Mutating a minibinder against a PadR family protein

The target was the transcription regulator PadR N-terminal domain-containing protein.

Target sequence: MTREHTSSSEYAEQLATQLRKGFLAYCVLKTCSHEPKYTSDIITQLRDAELVVVEGTIYPLLSRLQKDGLLSHEWQESEHGPPRKYYKTTDFGDEVVTQVGKKIAALTATMKKL

Starting binder sequence: ESRLERIKRKIERFFRDGATDERLNEFVFENADEIDGFEAEAKKEGTKEERRLIERFLRKQEKILN

Modelled complex:
């Protein structure tokens, strides 16, 4: 941000972007909890839930969650094409999803008091 | 034309036609599983061209994410 000429819409988007960073990770983890999902399934579910801006950034996000031990992946081999990659939360990832879900509920309760 | 060659050509076209964030979102939505397959094959046994193409594509996404 260079000068105080940022419009209200631009400033609101800056704040919303910061809020979405952790929420995006939570949403991806939640889609993969207890059932393996192909990348296409994850993207479709996020779009259906109206989390619009994430499709173009899905691959680095998935890579980070795997590196941090929250997701694992497997390959499903295909006889006539490239293998398909699918994701599932690890036990650690499941614990994180549960804990973050409680924190989100607490934030919602706080908002109701304002 | 193989599935790998098809997705490679689609990625090349994506860049050629102007790689806006909106086009990236739709491209990933339409092609996610094929992109996964291309990444796997390019990293395993891909040509230099194929590896460079997938790296460029992933780098585009990293810039948007950050």
């Amino acid at each position: 941000m260079t000068r105080e000429h940022t419009s209200s819409s631009e400033y609101a988007e800056q704040l919303a972007t910061q809020l979405r960073k952790g929420f995006l990770a939570y949403c991806v983890l939640k889609t993969c909890s207890h059932e393996p999902k192909y990348t296409s399934d994850i993207i479709t579910q996020l779009r259906d839930a109206e989390l619009v801006v994430v499709e173009g950034t899905i691959y680095p996000l998935l890579s980070r969650l795997q590196k941090d031990g929250l997701l694992s992946h497997e390959w499903q081999e295909s006889e006539h094409g490239p293998p398909r990659k699918y994701y599932k939360t690890t036990d650690f990832g499941d614990e994180v999803v549960t804990q973050v879900g409680k924190k989100i509920a607490a934030l919602t309760a706080t908002m109701k008091k304002l | 034309e193989s599935r790998l060659e098809r997705i490679k050509r689609k990625i090349e076209r994506f860049f050629r036609d102007g790689a806006t964030d909106e086009r990236l979102n739709e491209f990933v939505f339409e092609n996610a599983d094929e992109i996964d397959g291309f990444e796997a094959e390019a990293k395993k046994e891909g040509t230099k061209e194929e590896r460079r193409l997938i790296e460029r594509f992933l780098r585009k996404q990293e810039k948007i994410l950050n």

All structures and outcomes described here were predicted by computation, and none was measured in an experiment.

The first design made three mutations in the starting binder, which served as the initial template: Ala32 to Pro and Asp36 to Ala in helix 2, and Gln61 to Ile in helix 3. Predicted affinity fell sharply. Ala32 and Asp36 had hydrogen bonded to target Tyr59, while Gln61 had rested against target Gly56, Thr57, Tyr59 and Pro60. The mutant could not be placed reliably. Proline may have distorted the helix, but its effect was inseparable from the others.

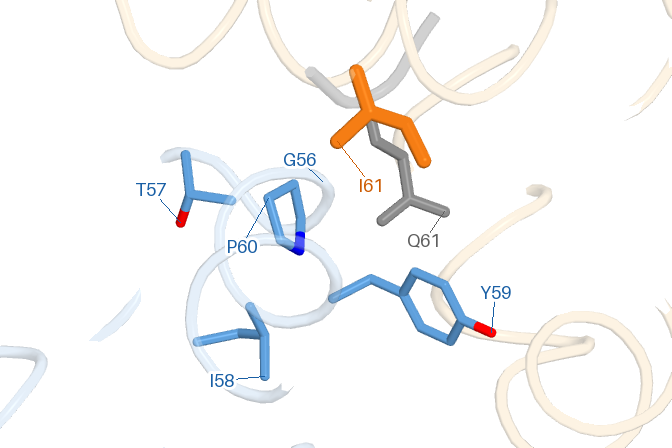
Binder Gln61 to Ile near target Gly56, Thr57, Tyr59 and Pro60, with the old side chain gray, the new one orange and target residues blue. Dashes in these pictures mark polar contacts in a single prediction; the text goes by what most predictions agree on, which may be fewer bonds.

Mutating Asp33 to Tyr, in helix 2, lowered predicted affinity. The aspartate had formed a hydrogen bond with target Ser40 and a salt bridge with target Arg84. The new binding geometry was uncertain, but a bulky, neutral ring probably made a poor substitute for a small acid facing a positive charge.

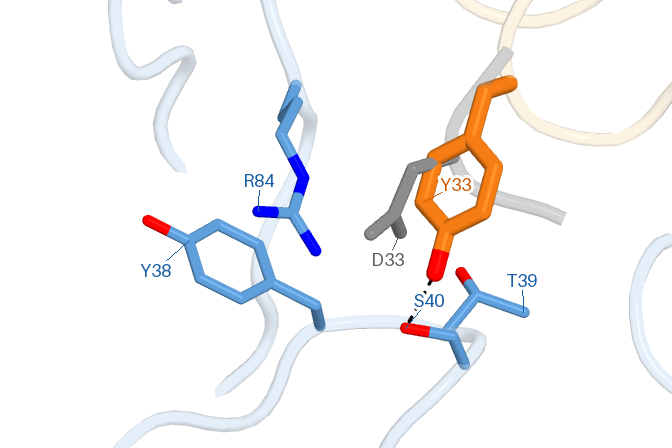
Binder Asp33 to Tyr near target Thr39, Ser40 and Arg84.

The next design combined Leu24 to Ala and Asn25 to Met in helix 2 with Leu58 to Tyr in helix 3, and its predicted affinity was lower. In the template, Leu24 touched target Gly56, Asn25 hydrogen bonded to that glycine's backbone, and Leu58 lay against target Tyr59. Methionine lacks asparagine's amide, though without a dependable model the cause stayed open.

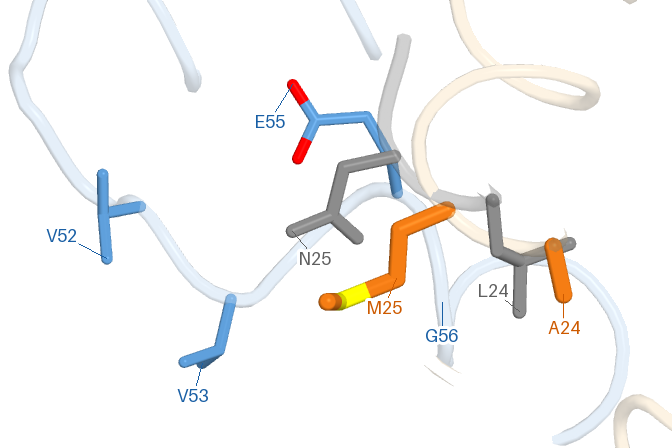
Binder Asn25 to Met and Leu24 to Ala near target Val53, Glu55 and Gly56.

With Ala40 to Phe, in helix 2, predicted affinity rose. Alanine had reached only target Trp75, whereas phenylalanine also met target Pro83, suggesting that the ring covered more of a nonpolar patch. Elsewhere, binder Asn25 gained contact with target Val54, and binder Asn66 hydrogen bonded to target Arg64. This design became the template.

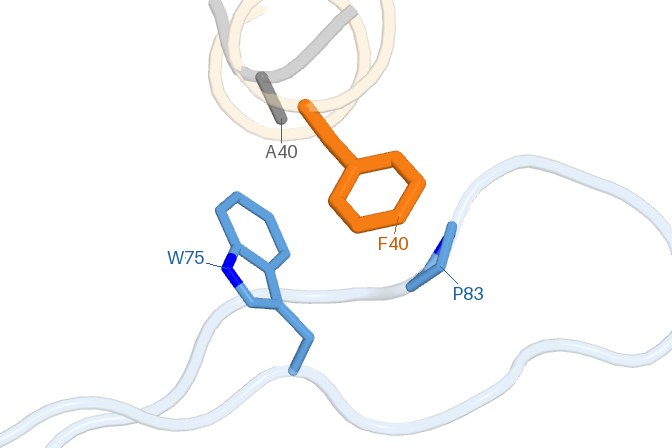
Binder Ala40 to Phe beside target Trp75 and Pro83.

Asn25 to Lys and Phe27 to Leu in helix 2, together with Gln61 to Val in helix 3, gave much lower predicted affinity. Asn25 had hydrogen bonded to the backbone of target Glu55 and Gly56, Gln61 had touched target Thr57, and Phe27 had made no lasting contact. No trustworthy complex emerged, so any attraction between the lysine and target Glu55 seemed insufficient to offset the changes.

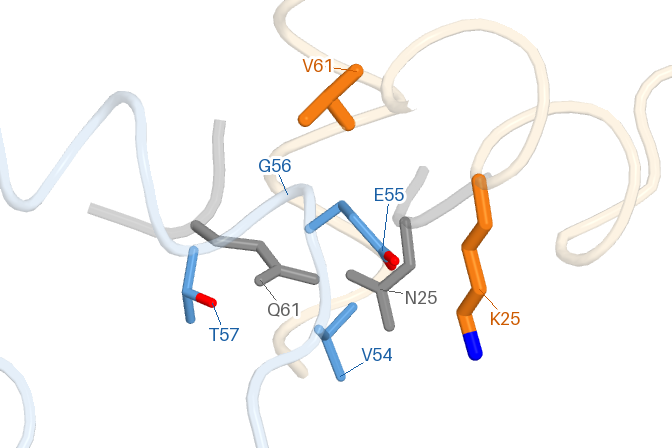
Binder Asn25 to Lys and Gln61 to Val near target Val54, Glu55, Gly56 and Thr57.

Another design carried Asn25 to Gln, Asp36 to Ala and Gln61 to Leu. Predicted affinity fell steeply, and the binder's placement became uncertain. Alanine could not keep the hydrogen bonds from Asp36 to target Thr39 and Tyr59, and the longer glutamine may have misplaced the amide facing the target backbone. Neither explanation was tested alone.

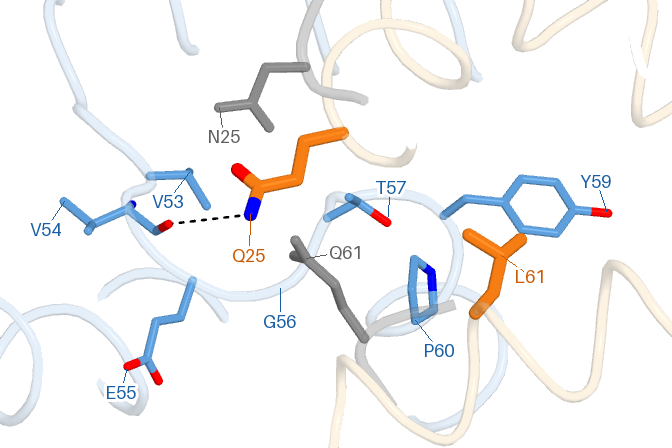
Binder Asn25 to Gln and Gln61 to Leu near target Glu55, Gly56, Thr57 and Tyr59.

When Ile35 to Val and Glu39 to Gln in helix 2 accompanied Glu62 to Leu in helix 3, predicted affinity was far lower. Ile35 had leaned on target Tyr59, Glu39 had formed a salt bridge with target Lys85, and Glu62 had touched target Pro60. The shorter side chain or either lost charge could have mattered, but the model was too uncertain to say.

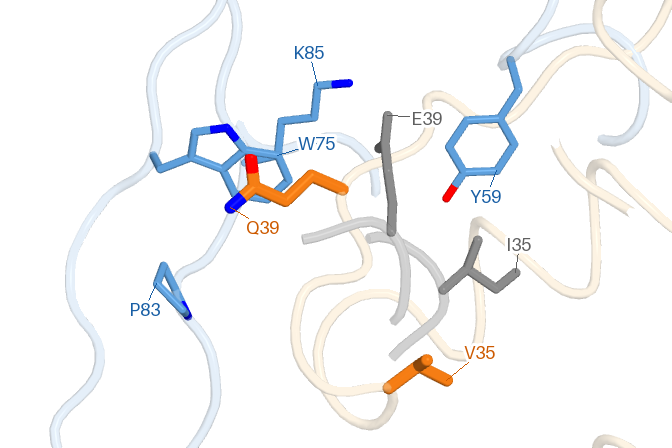
Binder Glu39 to Gln and Ile35 to Val, overlaid on the template's pose, near target Tyr59, Trp75 and Lys85.

The helix 2 mutations Asn25 to Glu, Asp36 to Ala and Phe40 to Asp greatly lowered predicted affinity and left no reliable arrangement. Judging from the template, they would have put an acid beside target Glu55, removed hydrogen bonds to target Thr39 and Tyr59, and set a charge against target Trp75 and Pro83. Each was a plausible cost.

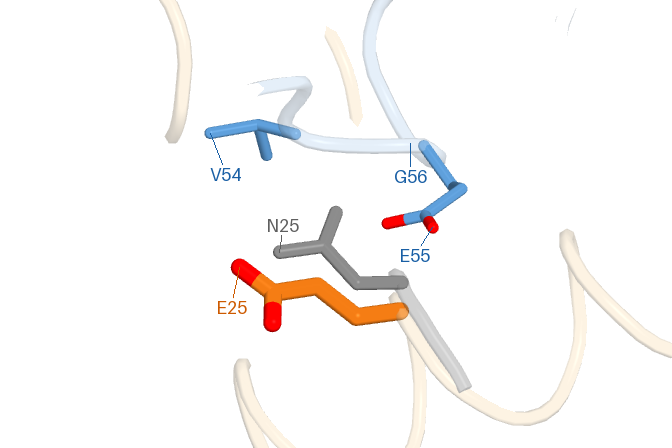
Binder Asn25 to Glu near target Val54, Glu55 and Gly56.

After Phe29 to Lys, in helix 2, predicted affinity fell. The ring had lain against target Ile43 and Arg47. Lysine kept only the arginine contact and brought its own positive charge close, so lost packing and repulsion were both possible explanations.

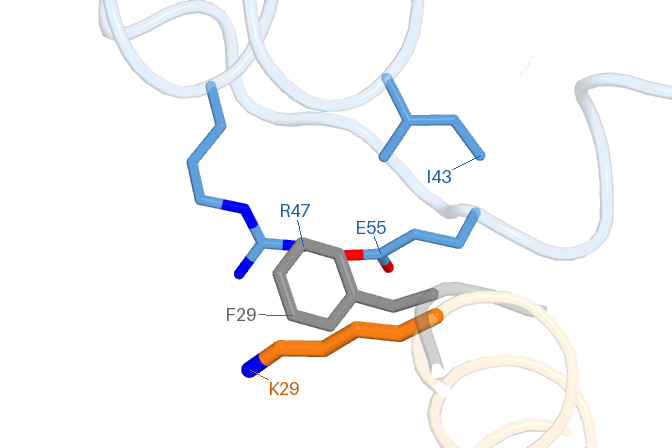
Binder Phe29 to Lys near target Ile43, Arg47 and Glu55.

The following design changed each helix, with Arg3 to Trp in the first, Phe27 to Ile in the second and Ile64 to Leu in the third. Predicted affinity rose sharply. Arg3 had hydrogen bonded to the backbone of target His80, whereas tryptophan lay along target Gly81, Pro82 and Pro83, a loop whose proline rings could suit an aromatic face. Ile64 had only grazed target Lys21, while leucine settled against target Thr57. Position 27 still made no lasting contact.

Binder Gln61 also gained hydrogen bonds to the backbone of target Gly56 and Thr57, and binder Asp36 met target Trp75. No single mutation could be credited, and all three joined Phe40 in the new template.

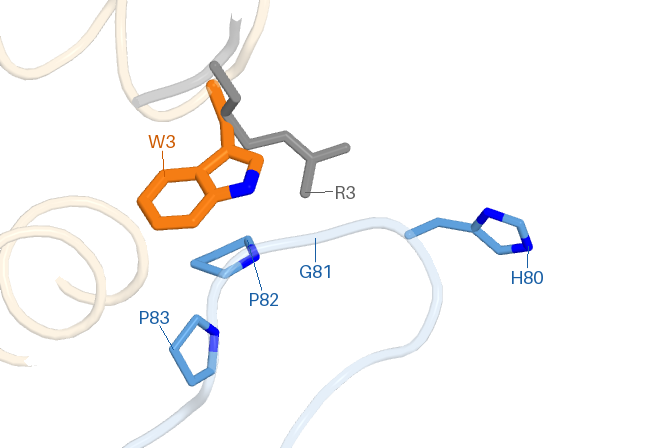
Binder Arg3 to Trp beside target His80, Gly81, Pro82 and Pro83.

Phe40 to Arg, in helix 2, made predicted affinity much lower. Arginine still touched target Trp75 and Pro83 and added a salt bridge to target Glu77. Among other shifts, however, binder Asn25 and Asp33 lost hydrogen bonds to the target's Glu55 backbone and Ser40, respectively. The charge pair apparently could not replace the fit of an aromatic ring.

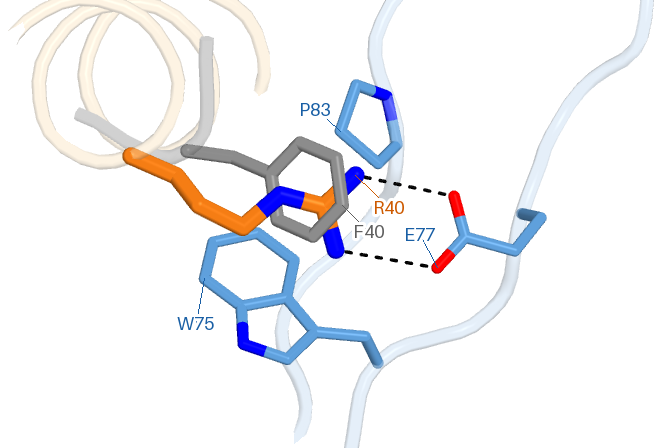
Binder Phe40 to Arg near target Trp75, Glu77 and Pro83.

In helix 3, Glu62 to Tyr brought a large fall in predicted affinity. Glutamate had rested on target Pro60, but tyrosine met target Val53 and Gly56 instead. Neighbouring binder Gln61 lost its hydrogen bonds to the backbone of target Gly56 and Thr57, suggesting that the helix had shifted to a less favorable position.

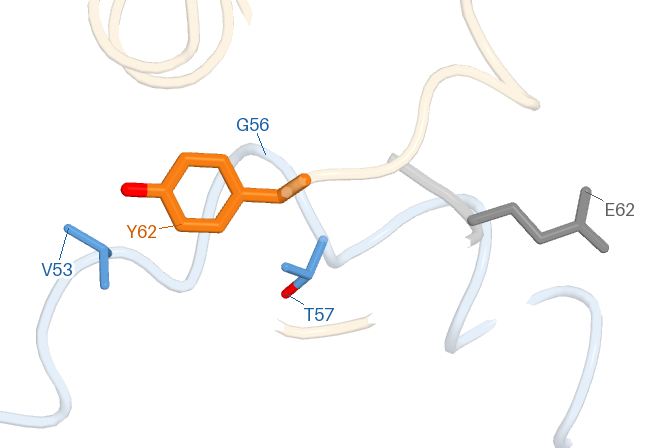
Binder Glu62 to Tyr near target Val53, Gly56 and Thr57, with the template overlaid on the new pose.

Shortening Leu58 to Val, also in helix 3, lowered predicted affinity greatly. Leucine had reached target Tyr59, whereas valine had no consistent partner. Binder Asp36 still touched that tyrosine but lost its hydrogen bond to it, and binder Glu39 lost its salt bridge to target Lys85. Leucine's length may have helped seat the surrounding residues around the ring.

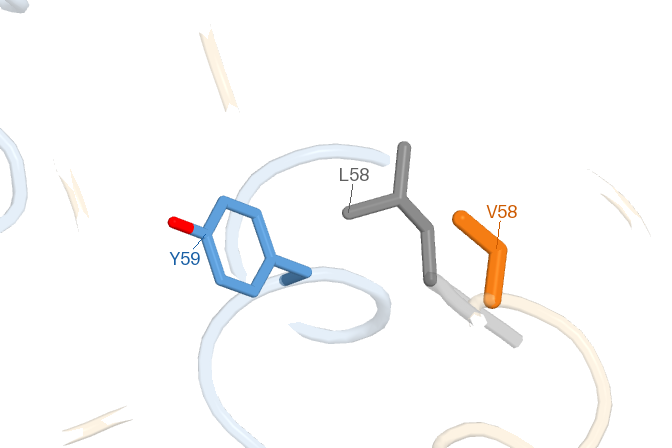
Binder Leu58 to Val beside target Tyr59.

Phe29 to Lys was then made in the current template, and predicted affinity was essentially unchanged. As before, lysine gave up target Ile43 and sat close to the positive charge of target Arg47. The contacts did not explain why this carried a cost only in the earlier template.

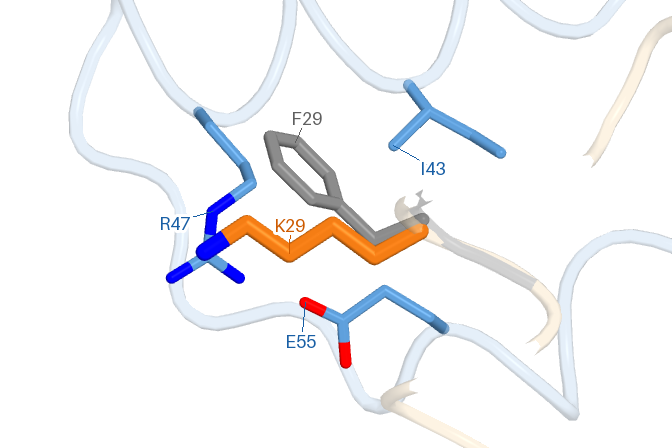
Binder Phe29 to Lys with target Ile43, Arg47 and Glu55.

Enlarging Val28 to Phe, in helix 2, left predicted affinity far lower. Valine had touched target Glu55 and Tyr59, and the ring additionally reached target Ile43 and Gly56. Yet binder Leu24, Ala32 and Glu39 lost their respective interactions with target Gly56, Thr39 and Lys85. The extra bulk probably won local contacts at the expense of fit along the helix.

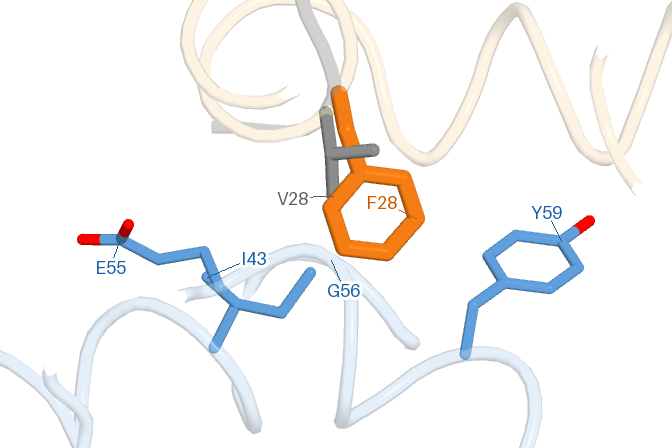
Binder Val28 to Phe among target Ile43, Glu55, Gly56 and Tyr59.

A design with Asn25 to Ser, Ala32 to Glu and Glu34 to Arg, all in helix 2, had much lower predicted affinity and no well-defined placement. Ala32 had fitted against target Thr39 and Ser40, where glutamate may have lacked room, and serine may have been too short to bond to the target backbone as Asn25 had. Glu34 had merely brushed target Pro82. The individual effects remained unresolved.

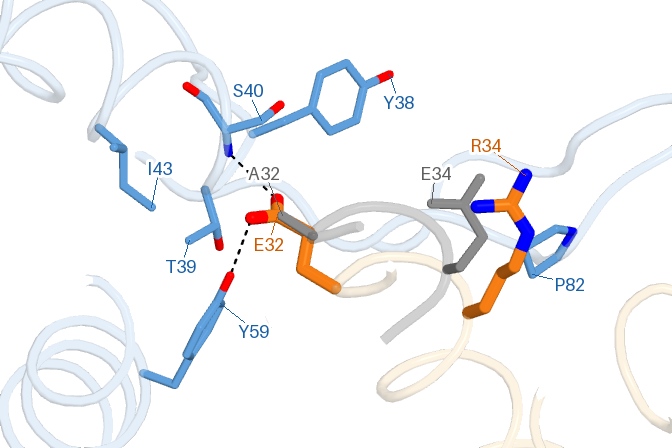
Binder Ala32 to Glu and Glu34 to Arg near target Thr39, Ser40, Tyr59 and Pro82.

With Glu62 to Ile, in helix 3, predicted affinity fell steeply. Both side chains touched target Pro60, so the local contact offered no explanation. Farther away, binder Leu24 left target Gly56, and binder Asn25 lost target Val54 and its hydrogen bond to the target's Glu55 backbone. As with tyrosine here, the mutation seemed to disturb other parts of the interface.

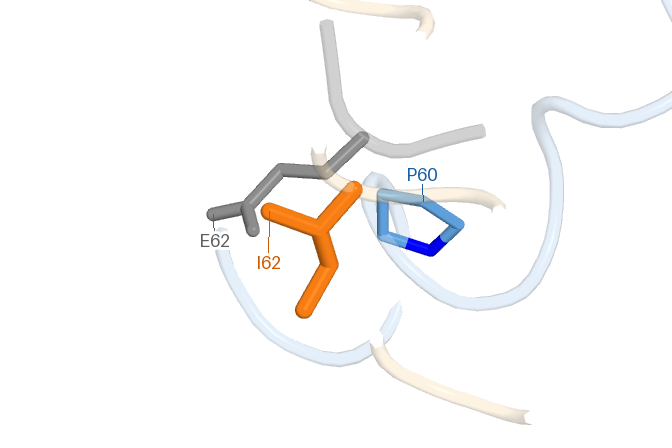
Binder Glu62 to Ile beside target Pro60.

Combining Trp3 to Phe in helix 1 with Asp36 to Ala and Gly37 to Tyr in helix 2 gave far lower predicted affinity. The smaller ring at position 3 traded target Pro83 for His80. Alanine kept contact with target Lys85 but lost the hydrogen bonds to target Thr39 and Tyr59. Tyrosine lay against target Trp75, Pro82 and Pro83, where glycine had only skimmed the prolines, yet this added packing apparently failed to compensate.

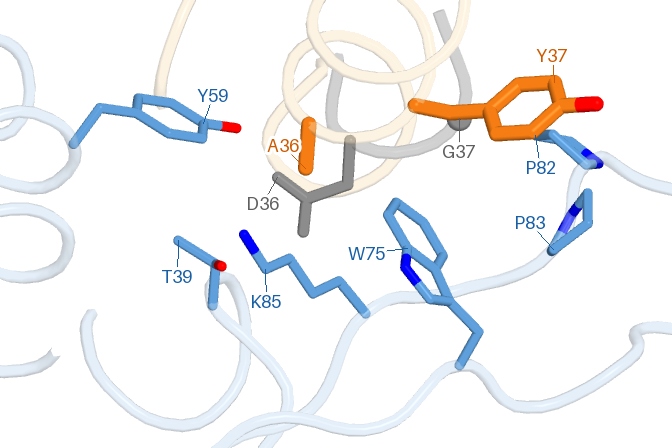
Binder Asp36 to Ala and Gly37 to Tyr near target Thr39, Tyr59, Trp75, Pro82, Pro83 and Lys85.

Mutating Phe40 to Lys, in helix 2, sharply lowered predicted affinity. Like arginine, lysine kept contact with target Trp75 and Pro83 and paired with target Glu77. Binder Glu39 lost its salt bridge to target Lys85, and binder Asn25 again lost its bond to the target's Glu55 backbone. This supported the inference that the patch suited a ring better than a flexible, charged chain.

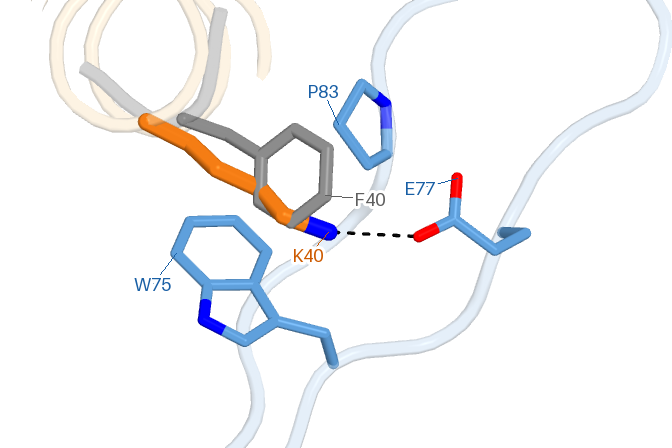
Binder Phe40 to Lys near target Trp75, Glu77 and Pro83.

The best design overall carried Arg3 to Trp, Phe27 to Ile, Ala40 to Phe and Ile64 to Leu. Its predicted affinity was far higher than that of the starting binder, and its interface was modelled with confidence.

Final binder sequence: ESWLERIKRKIERFFRDGATDERLNEIVFENADEIDGFEFEAKKEGTKEERRLIERFLRKQEKLLN

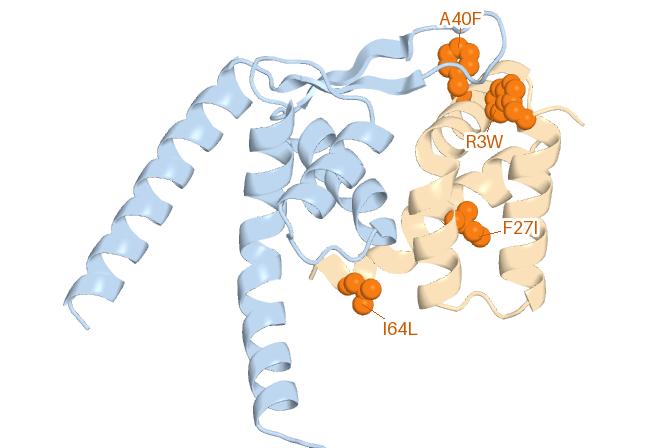
The whole final complex, with the target pale blue, the binder pale orange and side chains that differ from the start as orange spheres.

Overall, the predictions favored aromatic binder residues against target Trp75 and the loop from Gly81 to Pro83. Phe40 had the clearest support, from single mutations, while Trp3 on that loop and Leu64 on target Thr57 were supported only as part of a group. Around target Tyr59, the preference was for aliphatic side chains of closely matched size: valine over phenylalanine at binder position 28 and leucine over valine at 58, with Ala32 and Ile35 alongside.

The favored polar contacts came from binder Asp33 facing target Ser40 and Arg84, Asp36 facing target Thr39 and Tyr59, Glu39 facing target Lys85, and the amides of Asn25 and Gln61 along the target backbone from Glu55 to Thr57. Of these, only Asp33 was mutated alone. Binder Glu62 was best retained, and Phe29 outperformed lysine in just one of two templates.

The predictions argued against charge at binder position 40, extra bulk at 28, a shorter chain at 58, loss of the acid at 33 and hydrophobic replacements at 62. A new salt bridge or broader local packing was not enough to raise predicted affinity in designs that gave up these established interactions.